Student: Which surface of the target does the binder cover?

Tutor: A mostly helical face of a DUF4406 domain-containing protein from a Flavobacteriales bacterium, where hydrophobic side chains lie between charged ones. The structures and their effects on binding are computed estimates, untested by experiment.

Student: The target is: MKGACRIYISGPISKRSQEQTQTHFKEAGDALTEQGYDVVDPTQLGFENAGVAEWDKFMREGIKLLMDCDAIYMLKGWEDSRGATIESDLAWELGMPLHYEGKGSLIKQKGLLNEEHI

The starting binder, a 92-residue minibinder that receives all the mutations, is: HDDREIVALLRKLVRAVENASNPRFRRVLMIVIRILASGSDPSDALEIAIKILERILERIGEDGSESPKYRKRIEYLLRSIIRMLRRRRQAQ

Backbone model:
């Protein structure tokens, strides 16, 4: 094994202040870094434009970053975010491991056994 | 005109998977259509679309619950779309 697992942080951005959003992503990122992950935090990478035309640009840039990662980390509240839902759907269909804030590391992926309850 | 042909094939693929038990796959294909239709930075849009579709093509054979006929149809459409996207990328 050469190099850390690269993990993309996905979660809600709208309906909260920029400060609240960046703090939530940063706290998750710091925790993941302590666990040995190479963290990609899209709020820290300079997505600088706003507006309707900017949604497609942000979505596309986020997808580019996600495509270069090994796994995705879903923040609490992701279910209410269109962008995070898109990223979740993509990660699932591309076979990327998905992790969920507050729910441990239970992931449905190739190779997992359904014998945990036996 | 060539863009219309690619989008038409993508929409045909969406319809082909509409009866599948995997609505997430359908939603991902709609994302690819949106990326290609955005109009800004078309070279970048083509590259992303190709990467997504190639990864999906690799994974199609891993689903043992699909009939061989269904899988062959989906693979045919995916390969055709990827080929057209690659030609479009090269022509830029």
């Amino acid at each position: 094994m050469k190099g850390a697992c690269r993990i993309y942080i996905s979660g809600p951005i709208s309906k909260r202040s920029q400060e609240q959003t960046q703090t939530h992503f940063k706290e998750a990122g710091d925790a993941l870094t302590e666990q040995g992950y190479d963290v990609v935090d899209p709020t820290q990478l300079g997505f600088e434009n706003a507006g309707v035309a900017e949604w497609d640009k942000f979505m596309r840039e986020g997808i580019k970053l996600l495509m270069d990662c090994d796994a995705i980390y879903m923040l609490k509240g992701w279910e209410d975010s269109r962008g995070a839902t898109i990223e979740s759907d993509l990660a699932w269909e591309l076979g990327m491991p998905l992790h969920y804030e507050g729910k441990g590391s239970l992931i449905k992926q190739k190779g997992l056994l359904n014998e945990e309850h036996i | 005109h060539d863009d219309r042909e690619i989008v038409a094939l993508l929409r045909k693929l969406v319809r082909a998977v509409e009866n599948a038990s995997n609505p997430r796959f359908r939603r991902v294909l709609m994302i690819v259509i949106r990326i290609l239709a955005s109009g800004s930075d078309p070279s970048d849009a083509l590259e992303i679309a190709i990467k997504i579709l190639e990864r999906i093509l690799e994974r199609i054979g891993e689903d043992g619950s699909e009939s061989p006929k269904y899988r062959k149809r989906i693979e045919y459409l995916l390969r055709s779309i990827i080929r057209m996207l690659r030609r479009r990328r090269q022509a830029q």

What does the first round, p.Val32Thr, p.Ile35Leu and p.Ile81Thr, do?

Tutor: Ile35 grazes target Arg60 and Ile63; the others make no steady contact. The round is predicted to destabilize the complex. Leu35 packs against Arg60, but the binder shifts and its Arg24 loses target Asp89 and Trp92. The polar threonines may disturb the binder's own packing. The starting design remains the current lead.

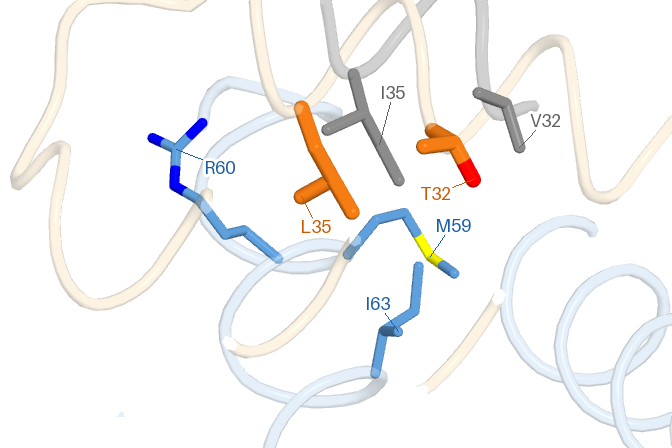
Binder p.Ile35Leu and p.Val32Thr by target Arg60 and Ile63, with old side chains gray, new ones orange and target residues blue. These views use one predicted model apiece and draw its polar contacts as dashes; the text follows the consensus of the predictions, so the two can differ.

Student: What about p.Asp44Glu, p.Ile48Leu and p.Lys51Gln?

Tutor: Asp44 forms salt bridges with target Arg60 and Lys64, Ile48 packs against both, and Lys51 brushes Met67. The modelled interaction gets stronger. The longer Glu44 keeps the bridges and packs on Lys64, while Leu48 also reaches Ile63; Gln51 still only brushes Met67. A closer fit may explain the gain, though no mutation is isolated. All three enter the current lead.

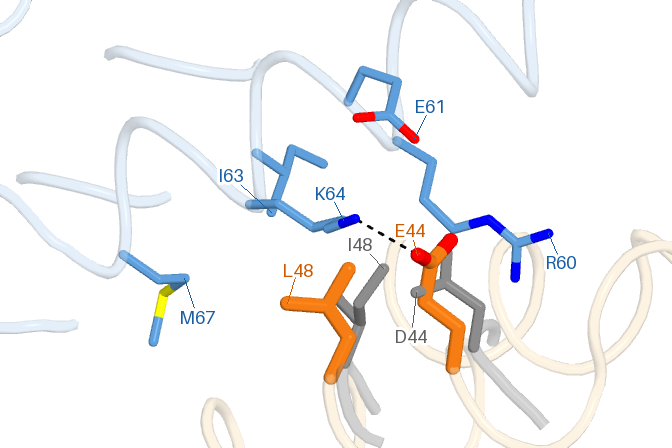
Binder p.Asp44Glu and p.Ile48Leu by target Arg60, Ile63 and Lys64.

Student: And p.Phe25Tyr, p.Glu44Gln and p.Leu48Asp?

Tutor: Phe25 rests on target Glu93, while Glu44 and Leu48 engage the Arg60 and Lys64 patch. This is predicted to destabilize the complex greatly, and no reliable arrangement emerges. Removing a pairing charge and putting a carboxylate beside target Ile63 could both hurt.

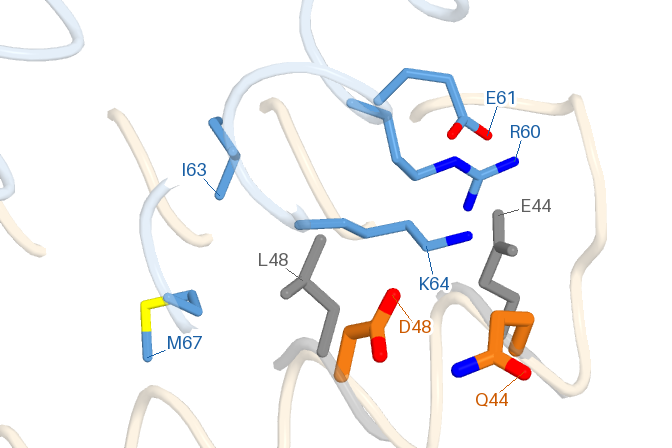
Binder p.Leu48Asp and p.Glu44Gln on the earlier pose, by target Arg60, Ile63 and Lys64.

Student: How do p.Arg27Lys, p.Glu44Tyr and p.Leu48Arg fare?

Tutor: Arg27 pairs with target Asp89; the other two meet Arg60 and Lys64. The modelled interaction gets much weaker, with the binder's placement uncertain. Arg48 would bring positive charge to a positive patch just as the neighboring acid disappears.

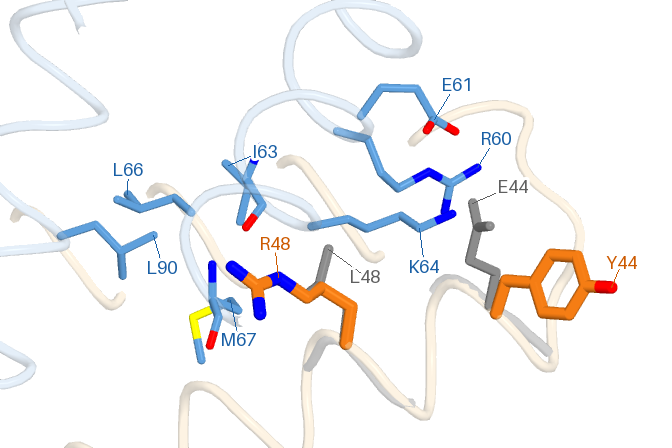
Binder p.Glu44Tyr and p.Leu48Arg on the earlier pose, by target Arg60 and Lys64.

Student: What comes of p.Arg24Val, p.Ile35Trp and p.Ile56Leu?

Tutor: Arg24 lies against target Asp89, Trp92 and Glu93, salt-bridging Asp89. Ile35 grazes Arg60 and Ile63, and binder Ile56 grazes Glu93 and Leu94. A large destabilization is predicted. All three replacements pack against the target, but valine cannot form the salt bridge, and binder Ser40 loses its backbone hydrogen bond to Arg60. Extra packing apparently fails to compensate.

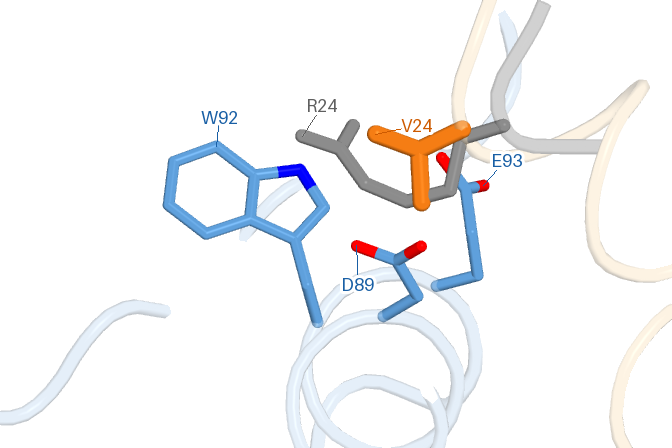
Binder p.Arg24Val by target Asp89, Trp92 and Glu93.

Student: Then p.Arg34Lys, p.Ser40Gln and p.Gln51Val?

Tutor: Arg34 packs on target Trp55 and pairs with Asp56, Ser40 hydrogen-bonds to Arg60, and Gln51 skims Met67. The modelled interaction weakens sharply. Val51 packs on Met67, but Lys34 finds no steady partner, Gln40 loses the hydrogen bonds, and binder Arg24 leaves Asp89. Lysine keeps the charge but may lack the necessary reach.

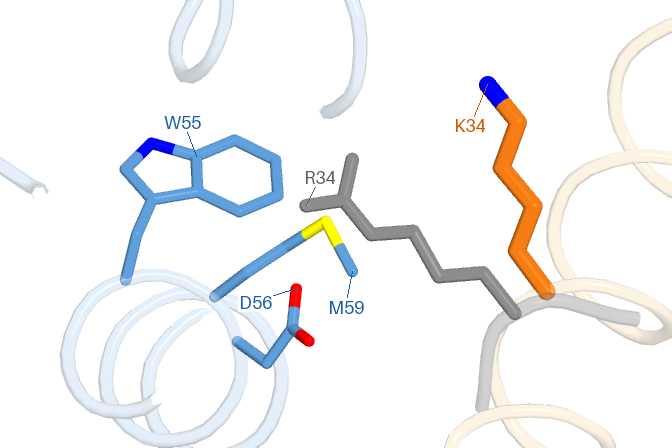
Binder p.Arg34Lys by target Trp55 and Asp56.

Student: What of p.Arg24Lys, p.Ser38Gln and p.Arg55Phe?

Tutor: Arg24 bridges to target Asp89, Ser38 just reaches Arg60, and binder Arg55 packs on Leu94 and hydrogen-bonds to its backbone. The complex is predicted to be far less stable, without a dependable pose. Phenylalanine cannot donate that bond, and lysine lacks arginine's flat, multiply bonding tip; either could matter.

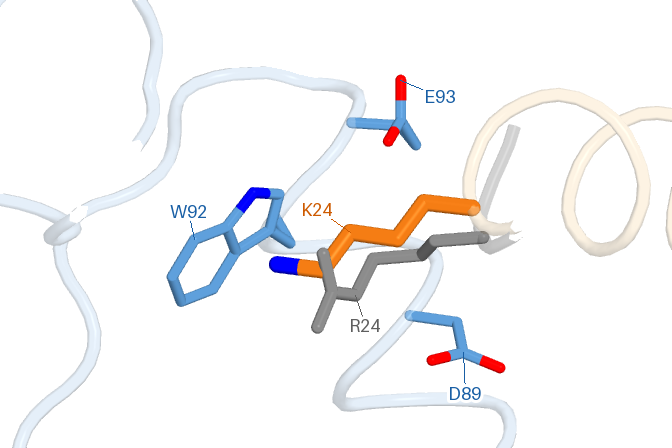
Binder p.Arg24Lys on the earlier pose, by target Asp89, Trp92 and Glu93.

Student: And p.Arg24Asn, p.Phe25Trp and p.Ile35Leu?

Tutor: Arg24 spans target Asp89, Trp92 and Glu93, Phe25 touches Glu93, and Ile35 grazes Arg60 and Ile63. The modelled interaction gets much weaker. Trp25 adds a hydrogen bond to Glu93 and Leu35 packs on Arg60, but Asn24 retains only Glu93, probably being too short and uncharged to do arginine's job.

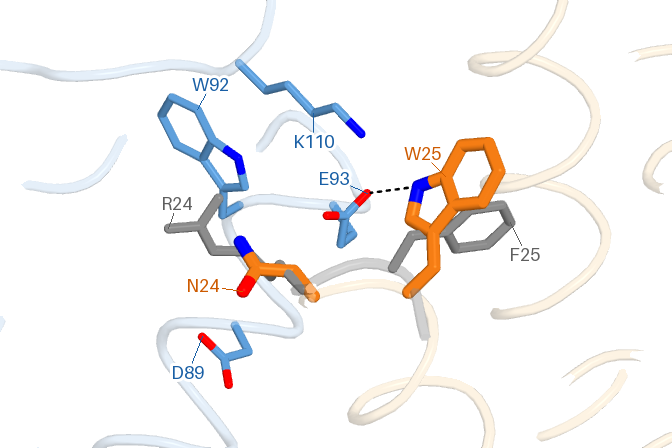
Binder p.Arg24Asn and p.Phe25Trp by target Asp89, Trp92 and Glu93.

Student: What happens with p.Ile31Trp, p.Glu44Trp and p.Arg55Ala?

Tutor: Ile31 sits on target Ile86, Glu44 pairs with Arg60 and Lys64, and Arg55 holds Leu94. This is predicted to destabilize the complex severely. The binder lies differently, with Trp31 on target Asp89, Leu90 and Glu93, Trp44 on Arg82 and Ile86, and Ala55 on Ile63. Added bulk and lost polar anchors likely undo the original fit.

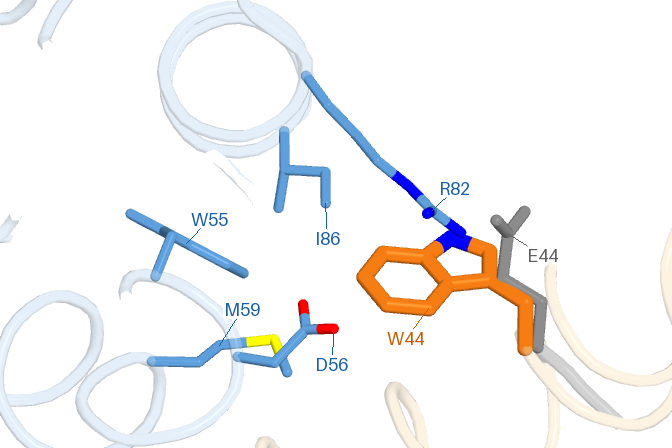
Binder p.Glu44Trp by target Arg82 and Ile86, with the old binder laid onto the new pose.

Student: How about p.Gln51Ala, p.Ile52Val and p.Arg59Ala?

Tutor: Gln51 skims target Met67, and Ile52 packs on Met67 and Leu90. Binder Arg59 bonds to Glu93's backbone and covers Leu94 and Gly95. The modelled interaction gets far weaker. Ala51 loses contact, Val52 keeps only Met67, Ala59 merely grazes Leu94, and binder Arg24 loses Asp89 and Trp92. The shorter side chains seem to leave this region underfilled.

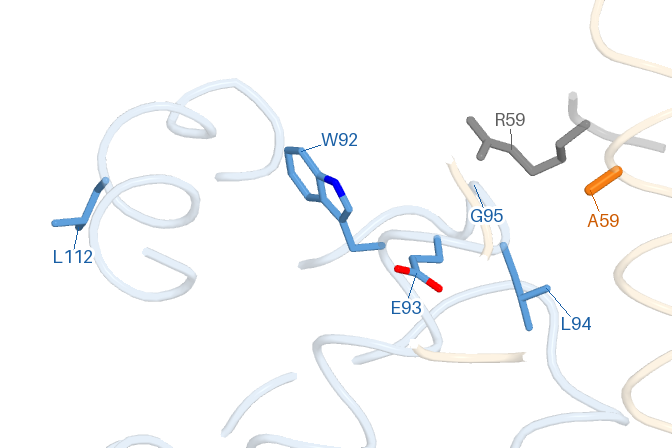
Binder p.Arg59Ala by target Glu93, Leu94 and Gly95.

Student: And p.Ile35Gln, p.Leu48Trp and p.Gln51Arg?

Tutor: Leu48 nestles among target Arg60, Ile63 and Lys64; Ile35 and Gln51 touch the target lightly. Strong destabilization is predicted, with no trustworthy placement. Tryptophan may crowd leucine's space, and Arg51 could repel target Lys64.

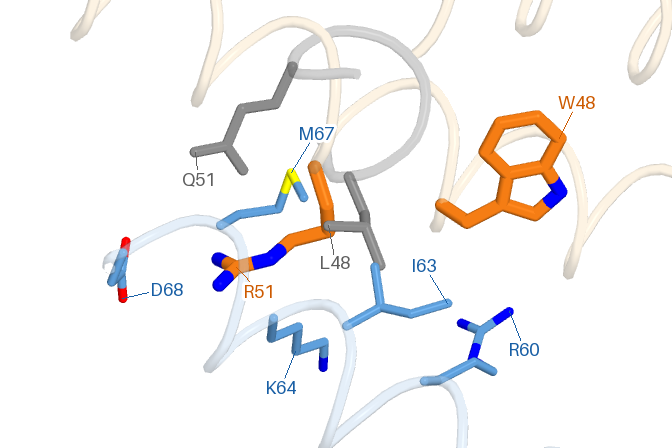
Binder p.Leu48Trp and p.Gln51Arg by target Ile63, Lys64 and Met67.

Student: What do p.Arg34Tyr, p.Leu48Gln and p.Ile52Glu do?

Tutor: Arg34 meets target Trp55 and Asp56, while Leu48 and Ile52 cover Ile63, Met67 and Leu90. The modelled interaction becomes much weaker and the pose uncertain. Polar groups probably suit that hydrophobic strip poorly, and tyrosine cannot keep the salt bridge.

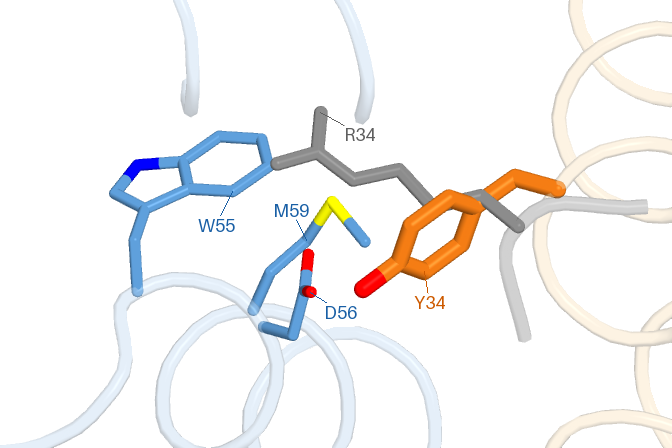
Binder p.Arg34Tyr on the earlier pose, by target Trp55 and Asp56.

Student: Then p.Arg27Tyr, p.Glu44Asp and p.Asp63Pro?

Tutor: Arg27 pairs with target Asp89, and Glu44 with Arg60 and Lys64; binder Asp63, in a loop, has no steady partner. The prediction is a large loss of stability. Asp44 keeps its contacts, but Tyr27 only brushes Asp89, binder Val28 leaves Asp89, and binder Ile52 leaves Leu90. The missing charge pair may contribute, as may proline's rigidity.

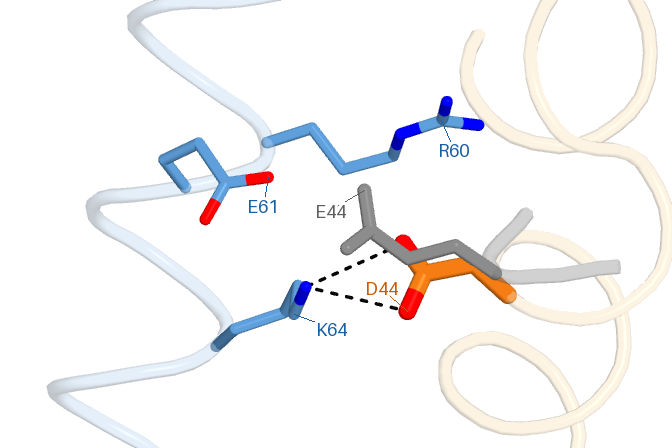
Binder p.Glu44Asp by target Arg60, Glu61 and Lys64.

Student: What about p.Arg27Met, p.Ser38Val and p.Ile56Leu?

Tutor: Arg27 bridges to target Asp89, Ser38 just reaches Arg60, and Ile56 grazes Glu93 and Leu94. The modelled interaction weakens greatly. Met27 packs on Asp89, Val38 on Asp56 and Arg60, and Leu56 on Leu94, while binder Ser40 and Glu44 lose bonds to Arg60. Covering charges with nonpolar groups is plausibly costly.

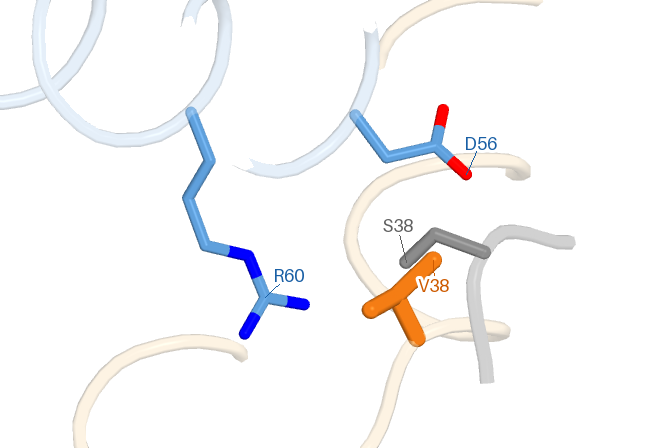
Binder p.Ser38Val by target Asp56 and Arg60.

Student: And p.Arg26Ala, p.Ser38Thr and p.Gly39Ser?

Tutor: Ser38 lightly touches target Arg60; the others lack steady contacts. This is predicted to stabilize the complex. Thr38 packs on Asp56 and hydrogen-bonds to Arg60, which binder Ser39 and Ile35 now pack against; Ala26 stays clear. Binder Ser40, Glu44 and Leu48 give up contacts with Arg60. Threonine resembles valine in shape but has a hydroxyl, which may suit this charged spot, though its share is not isolated. All three join the current lead.

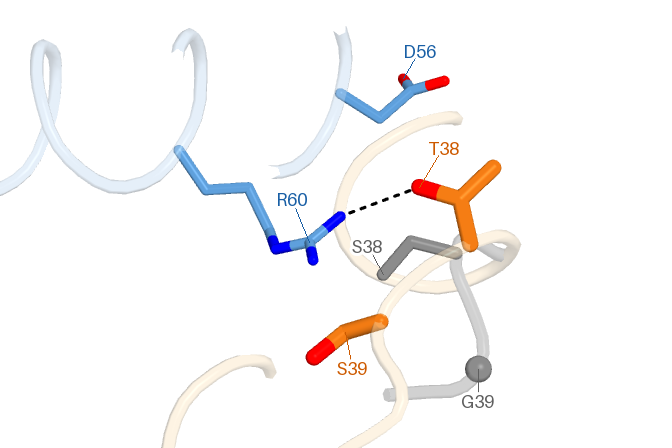
Binder p.Ser38Thr and p.Gly39Ser by target Asp56 and Arg60.

Student: How do p.Arg34Tyr, p.Gln51Phe and p.Arg59Tyr fare?

Tutor: Arg34 pairs with target Asp56, Gln51 now packs on Met67, and Arg59 salt-bridges Glu93. The modelled interaction gets far weaker, with no convincing arrangement. Aromatic rings cannot replace those charge pairs, a likely cause.

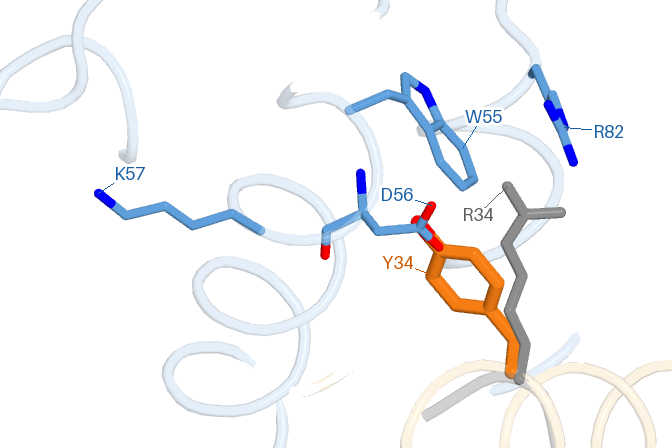
Binder p.Arg34Tyr on the earlier pose, by target Trp55, Asp56 and Arg82.

Student: What of p.Arg27Gln, p.Leu48Phe and p.Ile52Val?

Tutor: Arg27 pairs with target Asp89, Leu48 packs on Ile63 and Lys64, and Ile52 on Met67. They are predicted to destabilize the complex heavily, leaving the pose unresolved. Lost charge and a reshaped hydrophobic surface may both contribute.

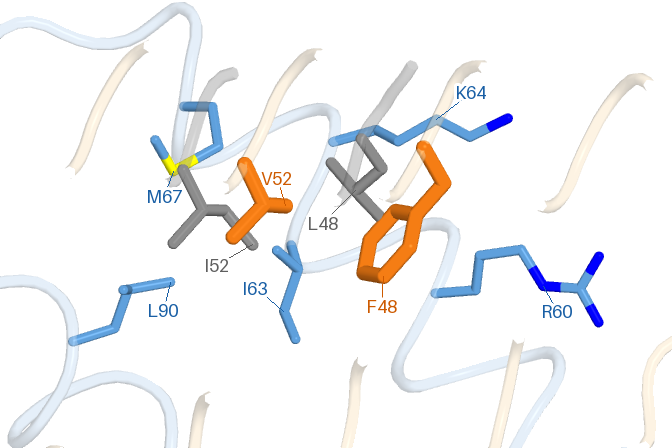
Binder p.Leu48Phe and p.Ile52Val by target Ile63, Lys64 and Met67.

Student: And p.Val28Arg, p.Thr38Tyr and p.Ser39Glu?

Tutor: Val28 fits against target Asp89, Leu90 and Glu93; Thr38 and Ser39 meet Arg60. The modelled interaction is much weaker, and the binder cannot be placed reliably. Larger side chains may simply not fit these close contacts.

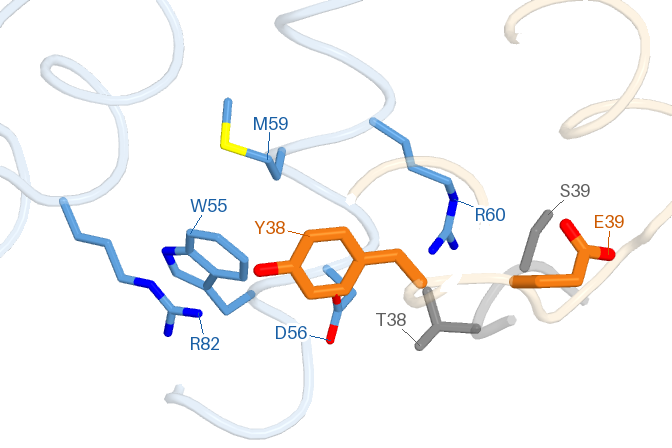
Binder p.Thr38Tyr and p.Ser39Glu on the earlier pose, by target Asp56 and Arg60.

Student: Which design is best overall?

Tutor: The one carrying p.Arg26Ala, p.Ser38Thr, p.Gly39Ser, p.Asp44Glu, p.Ile48Leu and p.Lys51Gln. Its interface is confidently modelled and predicted to be stronger than the original's.

Its sequence is: HDDREIVALLRKLVRAVENASNPRFARVLMIVIRILATSSDPSEALELAIQILERILERIGEDGSESPKYRKRIEYLLRSIIRMLRRRRQAQ

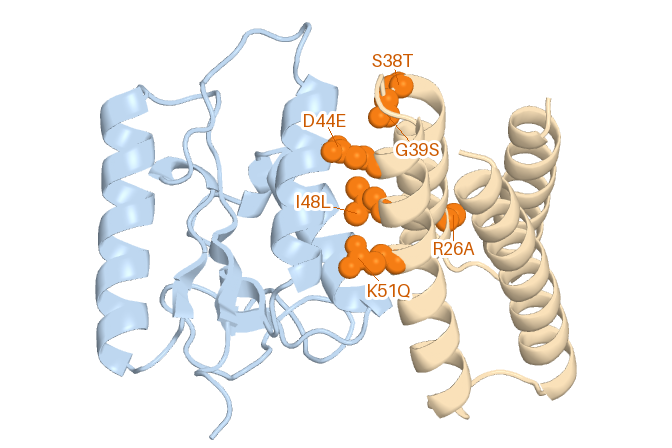
The final complex, with the target pale blue, the binder pale orange and side chains that differ from the start as orange spheres.

Student: So what does this target want?

Tutor: The predictions favor binder arginines at 24 and 27 for target Asp89, at 34 for Asp56, at 59 for Glu93, and at 55 against Leu94. They favor an acid at 44 facing target Lys64, and small hydroxyl-bearing residues at 38 and 39 beside Arg60. Between these, binder Val28, Ile31, Leu48 and Ile52 supply moderate aliphatic side chains for target Leu90, Ile86, Ile63 and Met67.

Since mutations come in groups, each preference is an inference. Still, the predictions argue against trading salt bridges for packing, swapping these arginines even for lysine, or placing polar groups at 48 or 52 or a bulky ring at 48.